Q: What surface does this 63-residue minibinder cover on its target, a DUF4435 domain-containing protein?

Target: MDSQAIYNQPTLVICEGSAESVIFELLLAEGKLIIPKDSLIEDPQTGRLYTRCRKDRDIEERFLSVTYGSSCVNIVRIIDSPNERFHLSSLYQSKARVFTLTTRPEIEILAIIKEGAYRAWTHVNNMKPSEFCKEKLGLRKIRQYAFLRQYWNDADELCRVIEQYRRNHHFQNHERCLAEILVDYSDSCTEQV

Starting binder: MLSDAELDRLEREADNRMMGLYERFVSQGLSIETMSPEQRAELERAKARYRAYAERNEARRRR

A model of the two together, with the target as the first chain:
Amino acid sequence: MDSQAIYNQPTLVICEGSAESVIFELLLAEGKLIIPKDSLIEDPQTGRLYTRCRKDRDIEERFLSVTYGSSCVNIVRIIDSPNERFHLSSLYQSKARVFTLTTRPEIEILAIIKEGAYRAWTHVNNMKPSEFCKEKLGLRKIRQYAFLRQYWNDADELCRVIEQYRRNHHFQNHERCLAEILVDYSDSCTEQV
Amino acid sequence: MLSDAELDRLEREADNRMMGLYERFVSQGLSIETMSPEQRAELERAKARYRAYAERNEARRRR
């Protein structure tokens, strides 16, 4: 199915944490998403066009029990914890389509790419991206929403970083990433050496 | 004209300089937020130089 046609239906975006929220907010504000703003479901508790609510049962109660004037709802999960279970109950499986976009091993890998330090990070044993950011790059507040809002301030750069993540990452079977929802994303064939 | 080996060497040298700057600034107790404008400019120049070589090498490896 055409990606544009899919996202013309009501779409709920789930952001796992502060970094995912800031990244989504910038991409949305600067028109970088293939998801039309008019399709985005507002979180009534915050007024934002995404939710920090991430548990499948809570999503069902808060968002899927409500009618949006369409027979199907898209759920786009933006996460960096791919082992967290998310399974809709049978009542809602025909009413919603789930797209899980991961950034592994942690969302902070995008900051490492932005700072040009990806190669250096791959050579450090057993250091999480967040630890590397704090200890090697001087990004002491890398997990704080207020810092991140100023840190991610160039949407073109952010798109390039996400694309570079896609190029560098060894995807597991059925694994998907943030690049898929960018306006200039190409889902063309895997590059060969 | 630069050979593939020369481009790889230049990328490594640029990477080492950039990471050396990060190490120096962090060892002085600095963060991205507390670097002077001159220190930040030096770091940004090093990042840009590394990026230029890295992009050339990435393009080469794709062909």
């Amino acid at each position: 199915m055409d990606s544009q046609a899919i996202y013309n239906q009501p779409t709920l975006v789930i952001c796992e944490g502060s970094a995912e929220s800031v990244i989504f907010e910038l991409l949305l504000a600067e028109g970088k998403l293939i998801i039309p703003k008019d399709s985005l479901i507002e979180d009534p508790q915050t007024g934002r066009l995404y939710t920090r609510c991430r548990k499948d049962r809570d999503i069902e109660e808060r968002f899927l029990s409500v009618t949006y004037g369409s027979s199907c709802v898209n759920i786009v999960r933006i996460i960096d914890s791919p082992n967290e279970r998310f399974h809709l109950s049978s009542l809602y499986q025909s009413k919603a389509r789930v797209f899980t976009l991961t950034t592994r091993p942690e969302i902070e890998i995008l900051a490492i790419i932005k700072e040009g330090a990806y190669r250096a990070w791959t050579h450090v044993n057993n250091m999480k991206p967040s630890e590397f950011c704090k200890e090697k790059l001087g990004l002491r507040k890398i997990r704080q929403y207020a810092f991140l809002r100023q840190y991610w301030n160039d949407a073109d750069e952010l798109c390039r970083v996400i694309e570079q993540y896609r190029r560098n990452h060894h995807f597991q079977n059925h694994e998907r990433c943030l690049a898929e929802i960018l306006v200039d994303y190409s889902d063309s064939c895997t590059e060969q050496v | 004209m630069l050979s593939d080996a020369e481009l790889d060497r230049l990328e490594r040298e640029a990477d080492n300089r950039m990471m050396g700057l990060y190490e120096r600034f962090v060892s002085q107790g600095l963060s991205i937020e507390t670097m002077s404008p001159e220190q930040r400019a030096e770091l940004e120049r090093a990042k840009a130089r590394y990026r230029a070589y890295a992009e050339r090498n990435e393009a080469r490896r794709r062909r």

A: It covers a patch around the target's E115, G116 and L137, bordered by the positively charged R140, K141 and R167. Two binder helices and their connecting loop make the contacts. Every structure and outcome here is computed, with nothing measured in a lab.

Q: The first candidate is Y22R/E55D. The binder's Y22, in helix 1, hydrogen-bonds to the side chain and backbone of target E115 and rests against L137. E55, in helix 2, has no steady contact. Is predicted binding stronger or weaker?

A: Much weaker. R22 keeps the backbone bond and L137 contact and forms a salt bridge with E115, but binder G29 loses its bond to target R140. A flexible arginine may brace this site less well than a ring.

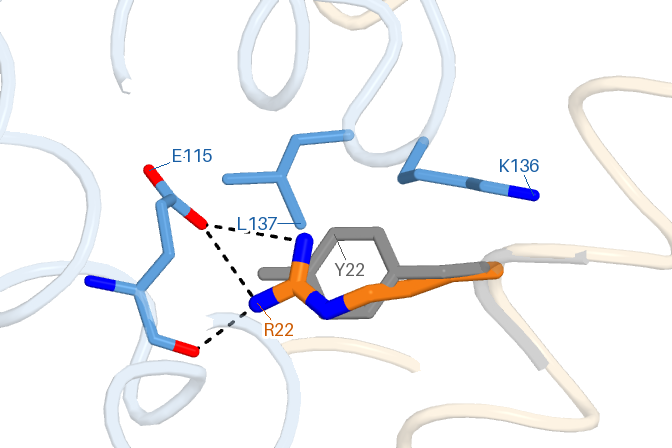
Y22R beside target E115, K136 and L137, with the old side chain gray, the new one orange and target residues blue. Dashes in these pictures mark polar contacts in a single prediction; the description keeps to bonds found in a majority of the models.

Q: Y22N/S31A changes that tyrosine and the binder loop's S31, which lies against target R140. Is it predicted to bind better than the current lead?

A: No, far worse. It has no reliable placement on the target, so its contacts are unknown. Asparagine may be too short to span E115 and L137.

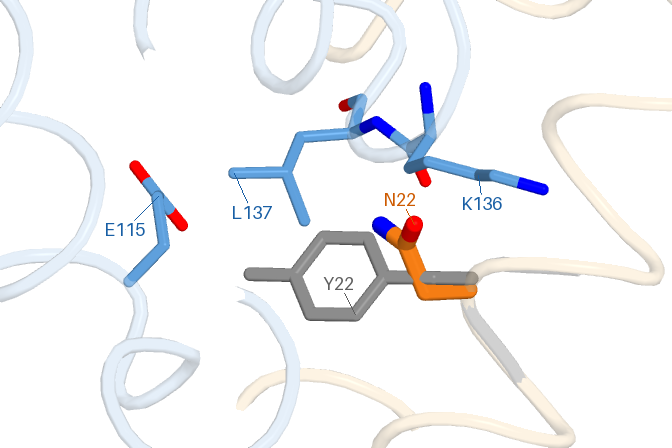
Y22N overlaid on the earlier pose, near target E115, K136 and L137.

Q: K47L/R61E edits helix 2, where K47 lies against target E115 in a salt bridge and R61 has no steady partner. Which way does predicted affinity move?

A: Sharply downward, with no dependable bound arrangement. Leucine cannot pair with E115's charge, a plausible cause, though R61E may contribute.

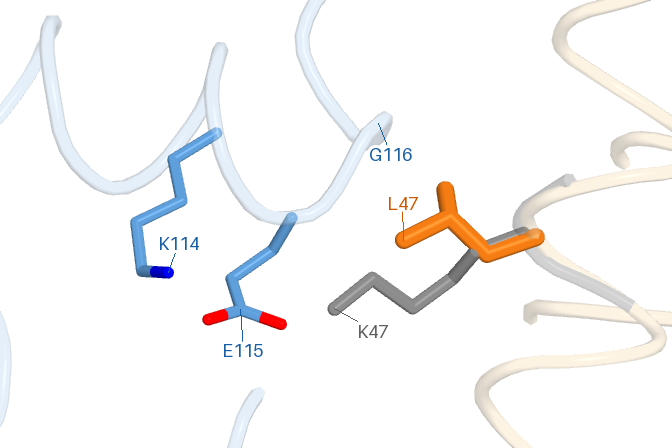
K47L overlaid on the earlier pose, near target K114, E115 and G116.

Q: G29A/R61Y changes R61 and the loop's G29, whose backbone hydrogen-bonds to target R140. Does modelled binding go down?

A: Yes, a long way, and the binder's position becomes uncertain. Glycine may allow a loop shape that alanine resists, but the edits are not separated.

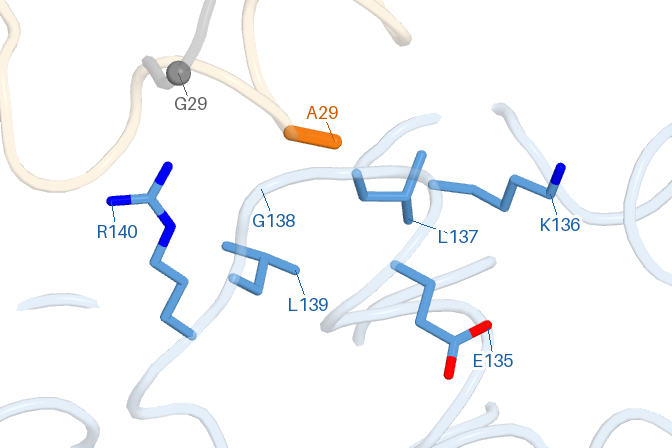
G29A overlaid on the earlier pose, near target G138, L139 and R140.

Q: In V26S/E33R, binder V26 grazes the target from E135 to G138, while the loop's E33 pairs with target K141 and touches F147. What is the predicted effect?

A: Strongly unfavourable, with no clear docking. Arginine would put a positive charge beside K141, so repulsion is a reasonable guess.

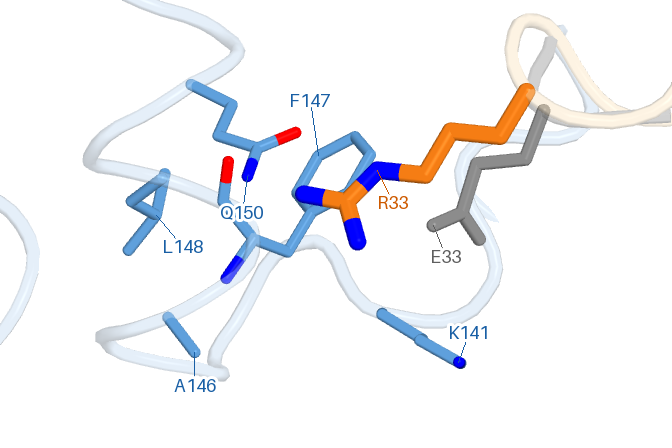
E33R overlaid on the earlier pose, near target K141 and F147.

Q: K47L/R62Q replaces the lysine paired with target E115, along with helix 2's R62, which sits against the like-charged target R167. Is that expected to be favourable?

A: No, highly unfavourable, and no trustworthy complex emerges. Both candidates containing K47L fare badly, which suggests that its salt bridge matters.

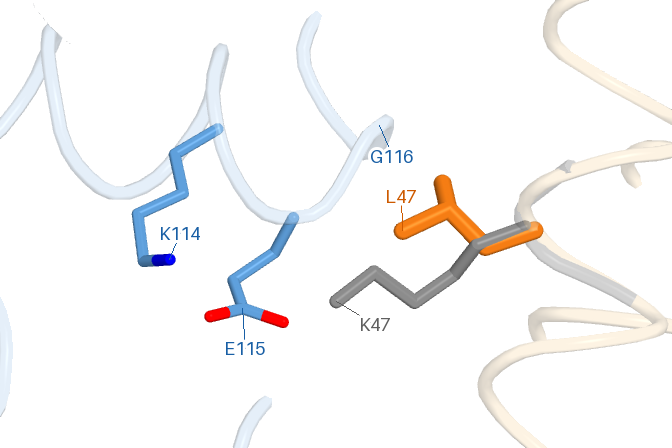
K47L superimposed on the earlier pose, beside target K114, E115 and G116.

Q: In R12K/Y50M, helix 1's R12 brushes target R119, and helix 2's Y50 covers target G116. Stronger or weaker in the prediction?

A: About equal, so the starting design remains the current lead. K12 still brushes R119, M50 only skims G116, and binder M19 loses contact with target A117. That loosening appears tolerable.

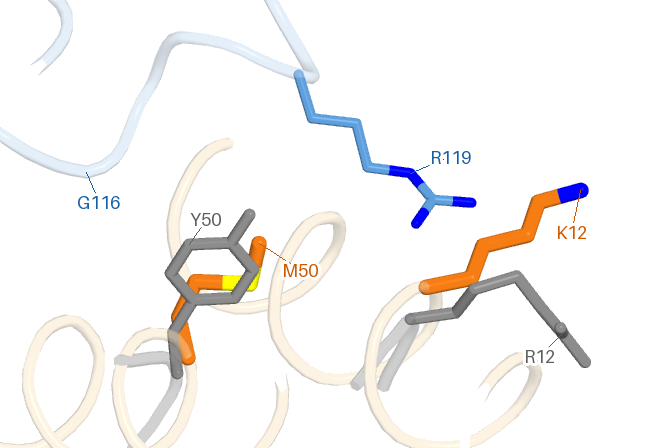
R12K/Y50M beside target G116 and R119.

Q: R12E/Y22R reverses the charge near target R119 and replaces the tyrosine on E115 and L137. Is this a better predicted binder than the current lead?

A: No, a poorer one. E12 settles against R119 and R22 pairs with E115, but binder M18 and M19 lose their contacts with target G116 and A117. Both Y22R candidates shed contacts elsewhere, hinting that arginine disturbs the fit.

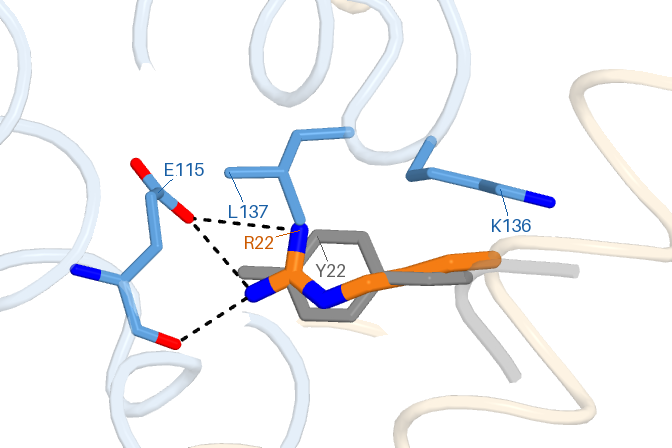
Y22R beside target E115, K136 and L137.

Q: M19I/Y22F changes the same tyrosine and helix 1's M19, which rests on target A117 and A120. Where does computed affinity go?

A: Steeply down, with no convincing bound position. Phenylalanine lacks the hydroxyl for bonding to E115, and branched isoleucine may fit poorly where methionine lies. Either could be responsible.

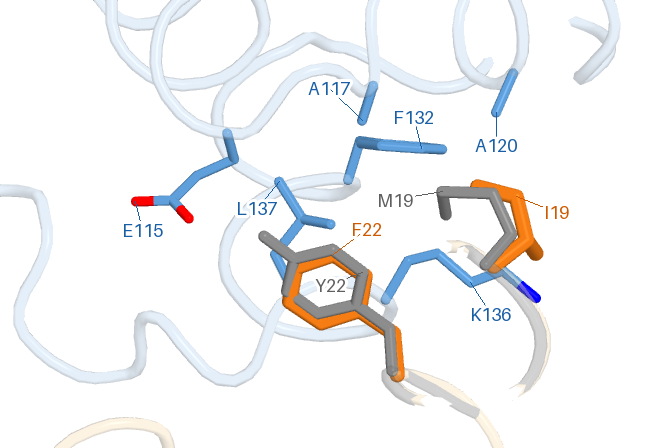
M19I/Y22F overlaid on the earlier pose, near target E115, A117, A120 and L137.

Q: R12S/M18I alters helix 1 where R12 grazes target R119 and M18 covers G116. Does predicted binding fall?

A: Yes. S12 hydrogen-bonds to R119, I18 still covers G116, and binder D15 and M19 gain contacts. However, the loop's G29, S31 and I32 lose contacts with target R140 and G138. Helix 1 may be gaining its hold at the loop's expense.

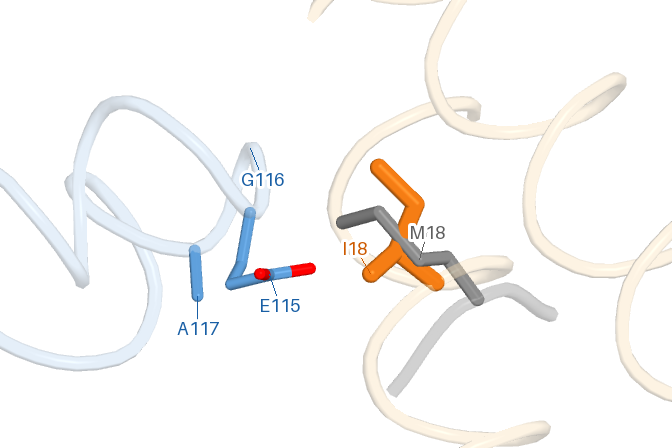
M18I beside target E115, G116 and A117.

Q: S31A/M35R edits the loop, where S31 touches target R140 and M35 has no steady partner. How would you characterise the predicted effect?

A: Favourable: binding improves, and this becomes the current lead. A31 still touches R140, and R35 hydrogen-bonds to the backbone of target L137, although binder E33 leaves F147. The new bond plausibly anchors the loop, but neither edit appears alone.

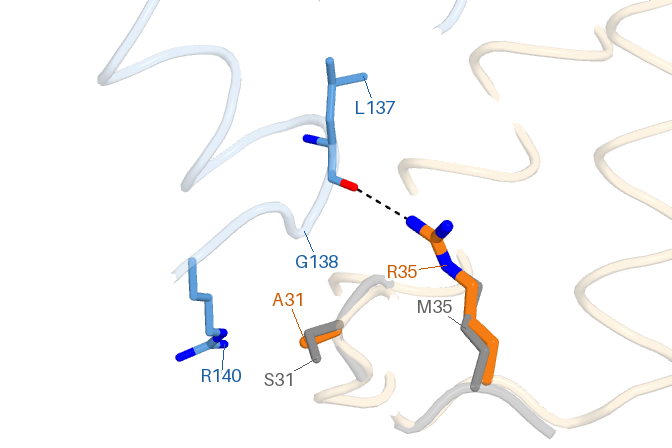
S31A/M35R beside target L137, G138 and R140.

Q: A31D/A54F replaces that alanine against target R140, plus helix 2's A54, which has no lasting contact. Is the change predicted to be favourable?

A: Yes, and both edits join the current lead. D31 forms a salt bridge with R140 and touches G138, while F54 reaches target Q164. Binder D15 also pairs with target R119, and E33 settles against K141. Complementary charge and a larger contact surface may both help.

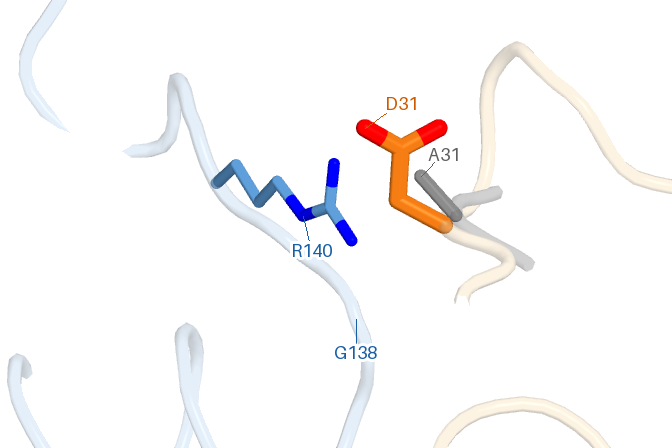
A31D beside target G138 and R140.

Q: In R12M/Y22F, binder R12 now lies against the like-charged target R119, and Y22 still holds E115 and L137. Is modelled binding stronger or weaker?

A: Neither, so the current lead stays. M12 only grazes R119, and F22 keeps the L137 contact without either bond to E115. The hydroxyl seems dispensable here, unless relief of charge repulsion masks its loss.

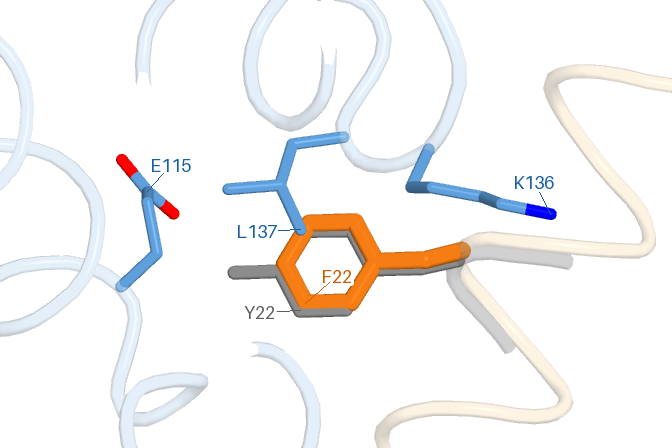
Y22F beside target E115, K136 and L137.

Q: R12Q/Y50L changes the arginine against target R119 and the tyrosine over G116. Is it expected to outperform the current lead?

A: No, it is predicted to bind less well. Q12 hydrogen-bonds to R119 and binder M18 gains target A117, but L50 scarcely reaches G116 and D15 loses its salt bridge. Methionine at 50 also loosens the G116 contact without a net penalty, so that alone does not explain the drop.

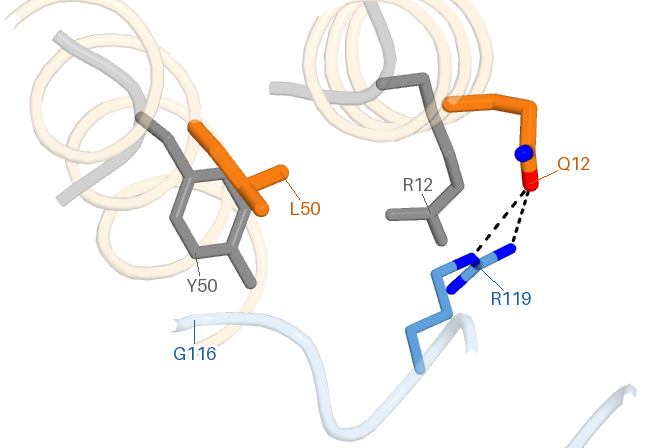
R12Q/Y50L beside target G116 and R119.

Q: Y22E/K47F replaces two binder residues that hold target E115, one by hydrogen bonds and one by a salt bridge. Which direction does predicted affinity take?

A: Far downward, leaving no reliable placement. A likely reason is that E115 loses its positive partner and gains a negative neighbour.

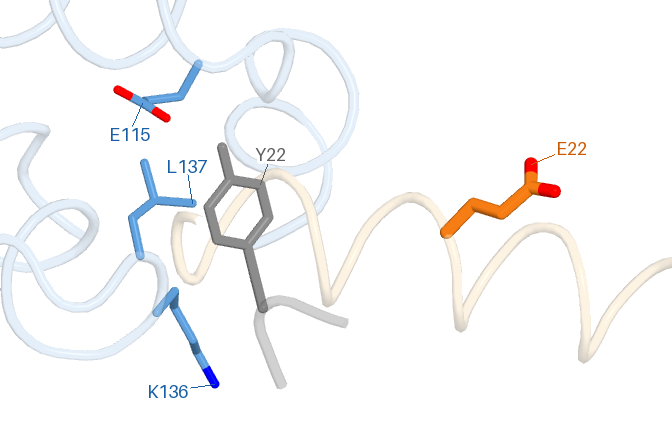
Y22E overlaid on the earlier pose, near target E115, K136 and L137.

Q: R12W/Y22H swaps the arginine beside target R119 and the tyrosine on E115 and L137. Does computed binding drop?

A: No, it stays level, and the current lead is kept. H22 bonds to E115's backbone and touches L137, while W12 skims R119. Binder E11 pairs with R119, V26 meets target K136, and D31 trades its R140 salt bridge and G138 contact for a bond to R140's backbone. Histidine's ring seems an adequate substitute.

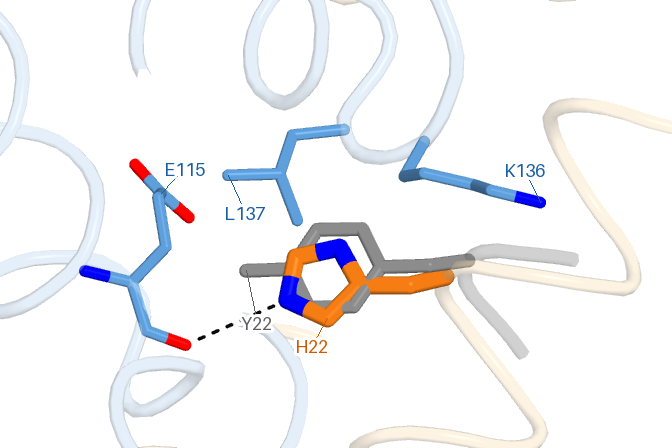
Y22H beside target E115, K136 and L137.

Q: D15S/M18V edits helix 1, where D15 forms a salt bridge with target R119 and M18 rests on G116. What is the predicted effect on binding?

A: Favourable, making this the current lead. S15 lies against R119, which now forms salt bridges with binder D8 and E11. V18 only brushes E115 and G116, and D31 no longer rests on R140. The smaller serine may free R119 to reach those two acids, though M18V could share the credit.

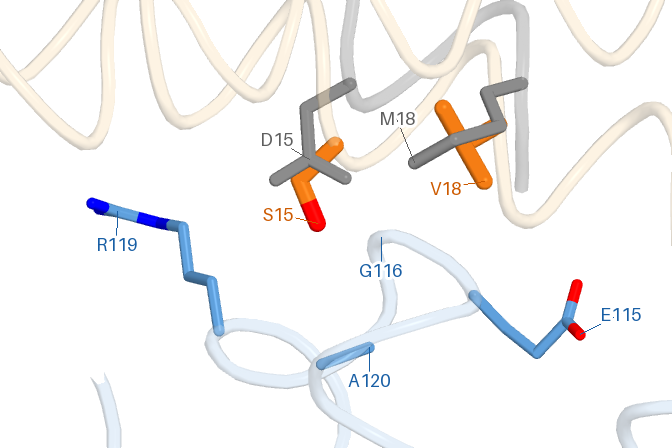
D15S/M18V beside target E115, G116, R119 and A120.

Q: Which design comes out best overall?

A: The one carrying D15S/M18V/S31D/M35R/A54F, predicted to bind far better than the start, with a confidently modelled interface.

Its sequence: MLSDAELDRLEREASNRVMGLYERFVSQGLDIETRSPEQRAELERAKARYRAYFERNEARRRR

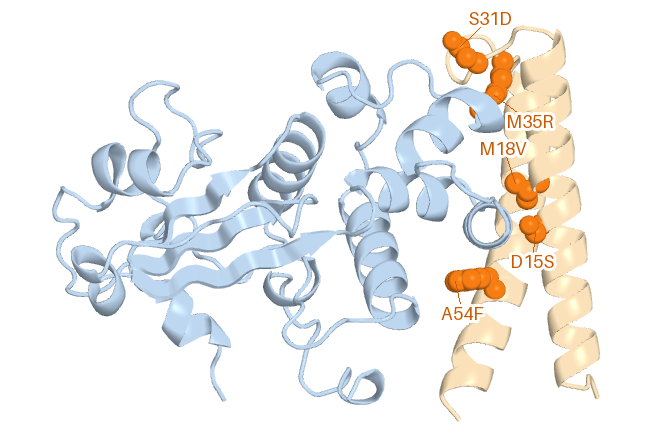
The whole final complex, with the target pale blue, the binder pale orange and side chains that differ from the start as orange spheres.

Q: What does this target want from a binder?

A: At the centre, the predictions favour a positive side chain at binder position 47 to pair with target E115, and a ring at 22 against L137. Tyrosine serves there, as do phenylalanine and histidine in a later lead with R12 also edited. Hydrophobic side chains flank them: binder M19 on target A117, A120, F132 and L137, and I32 on L139, F147 and Y151.

In the loop, they favour glycine at 29, an acid at 33 for target K141, and hydrogen bonds from I32 and R35 to the target's backbone. Along the helices, acids at 8, 11 and 58 meet target R119 and R167, Y50 covers G116, and F54 ends up against Y118 and N168. Position 12 appears permissive.

The predictions argue against a hydrophobic residue at 47, a charged or short polar one at 22, a positive charge at 33, and contacts gained at the loop's expense. Because the edits come in pairs, each of these preferences remains an inference.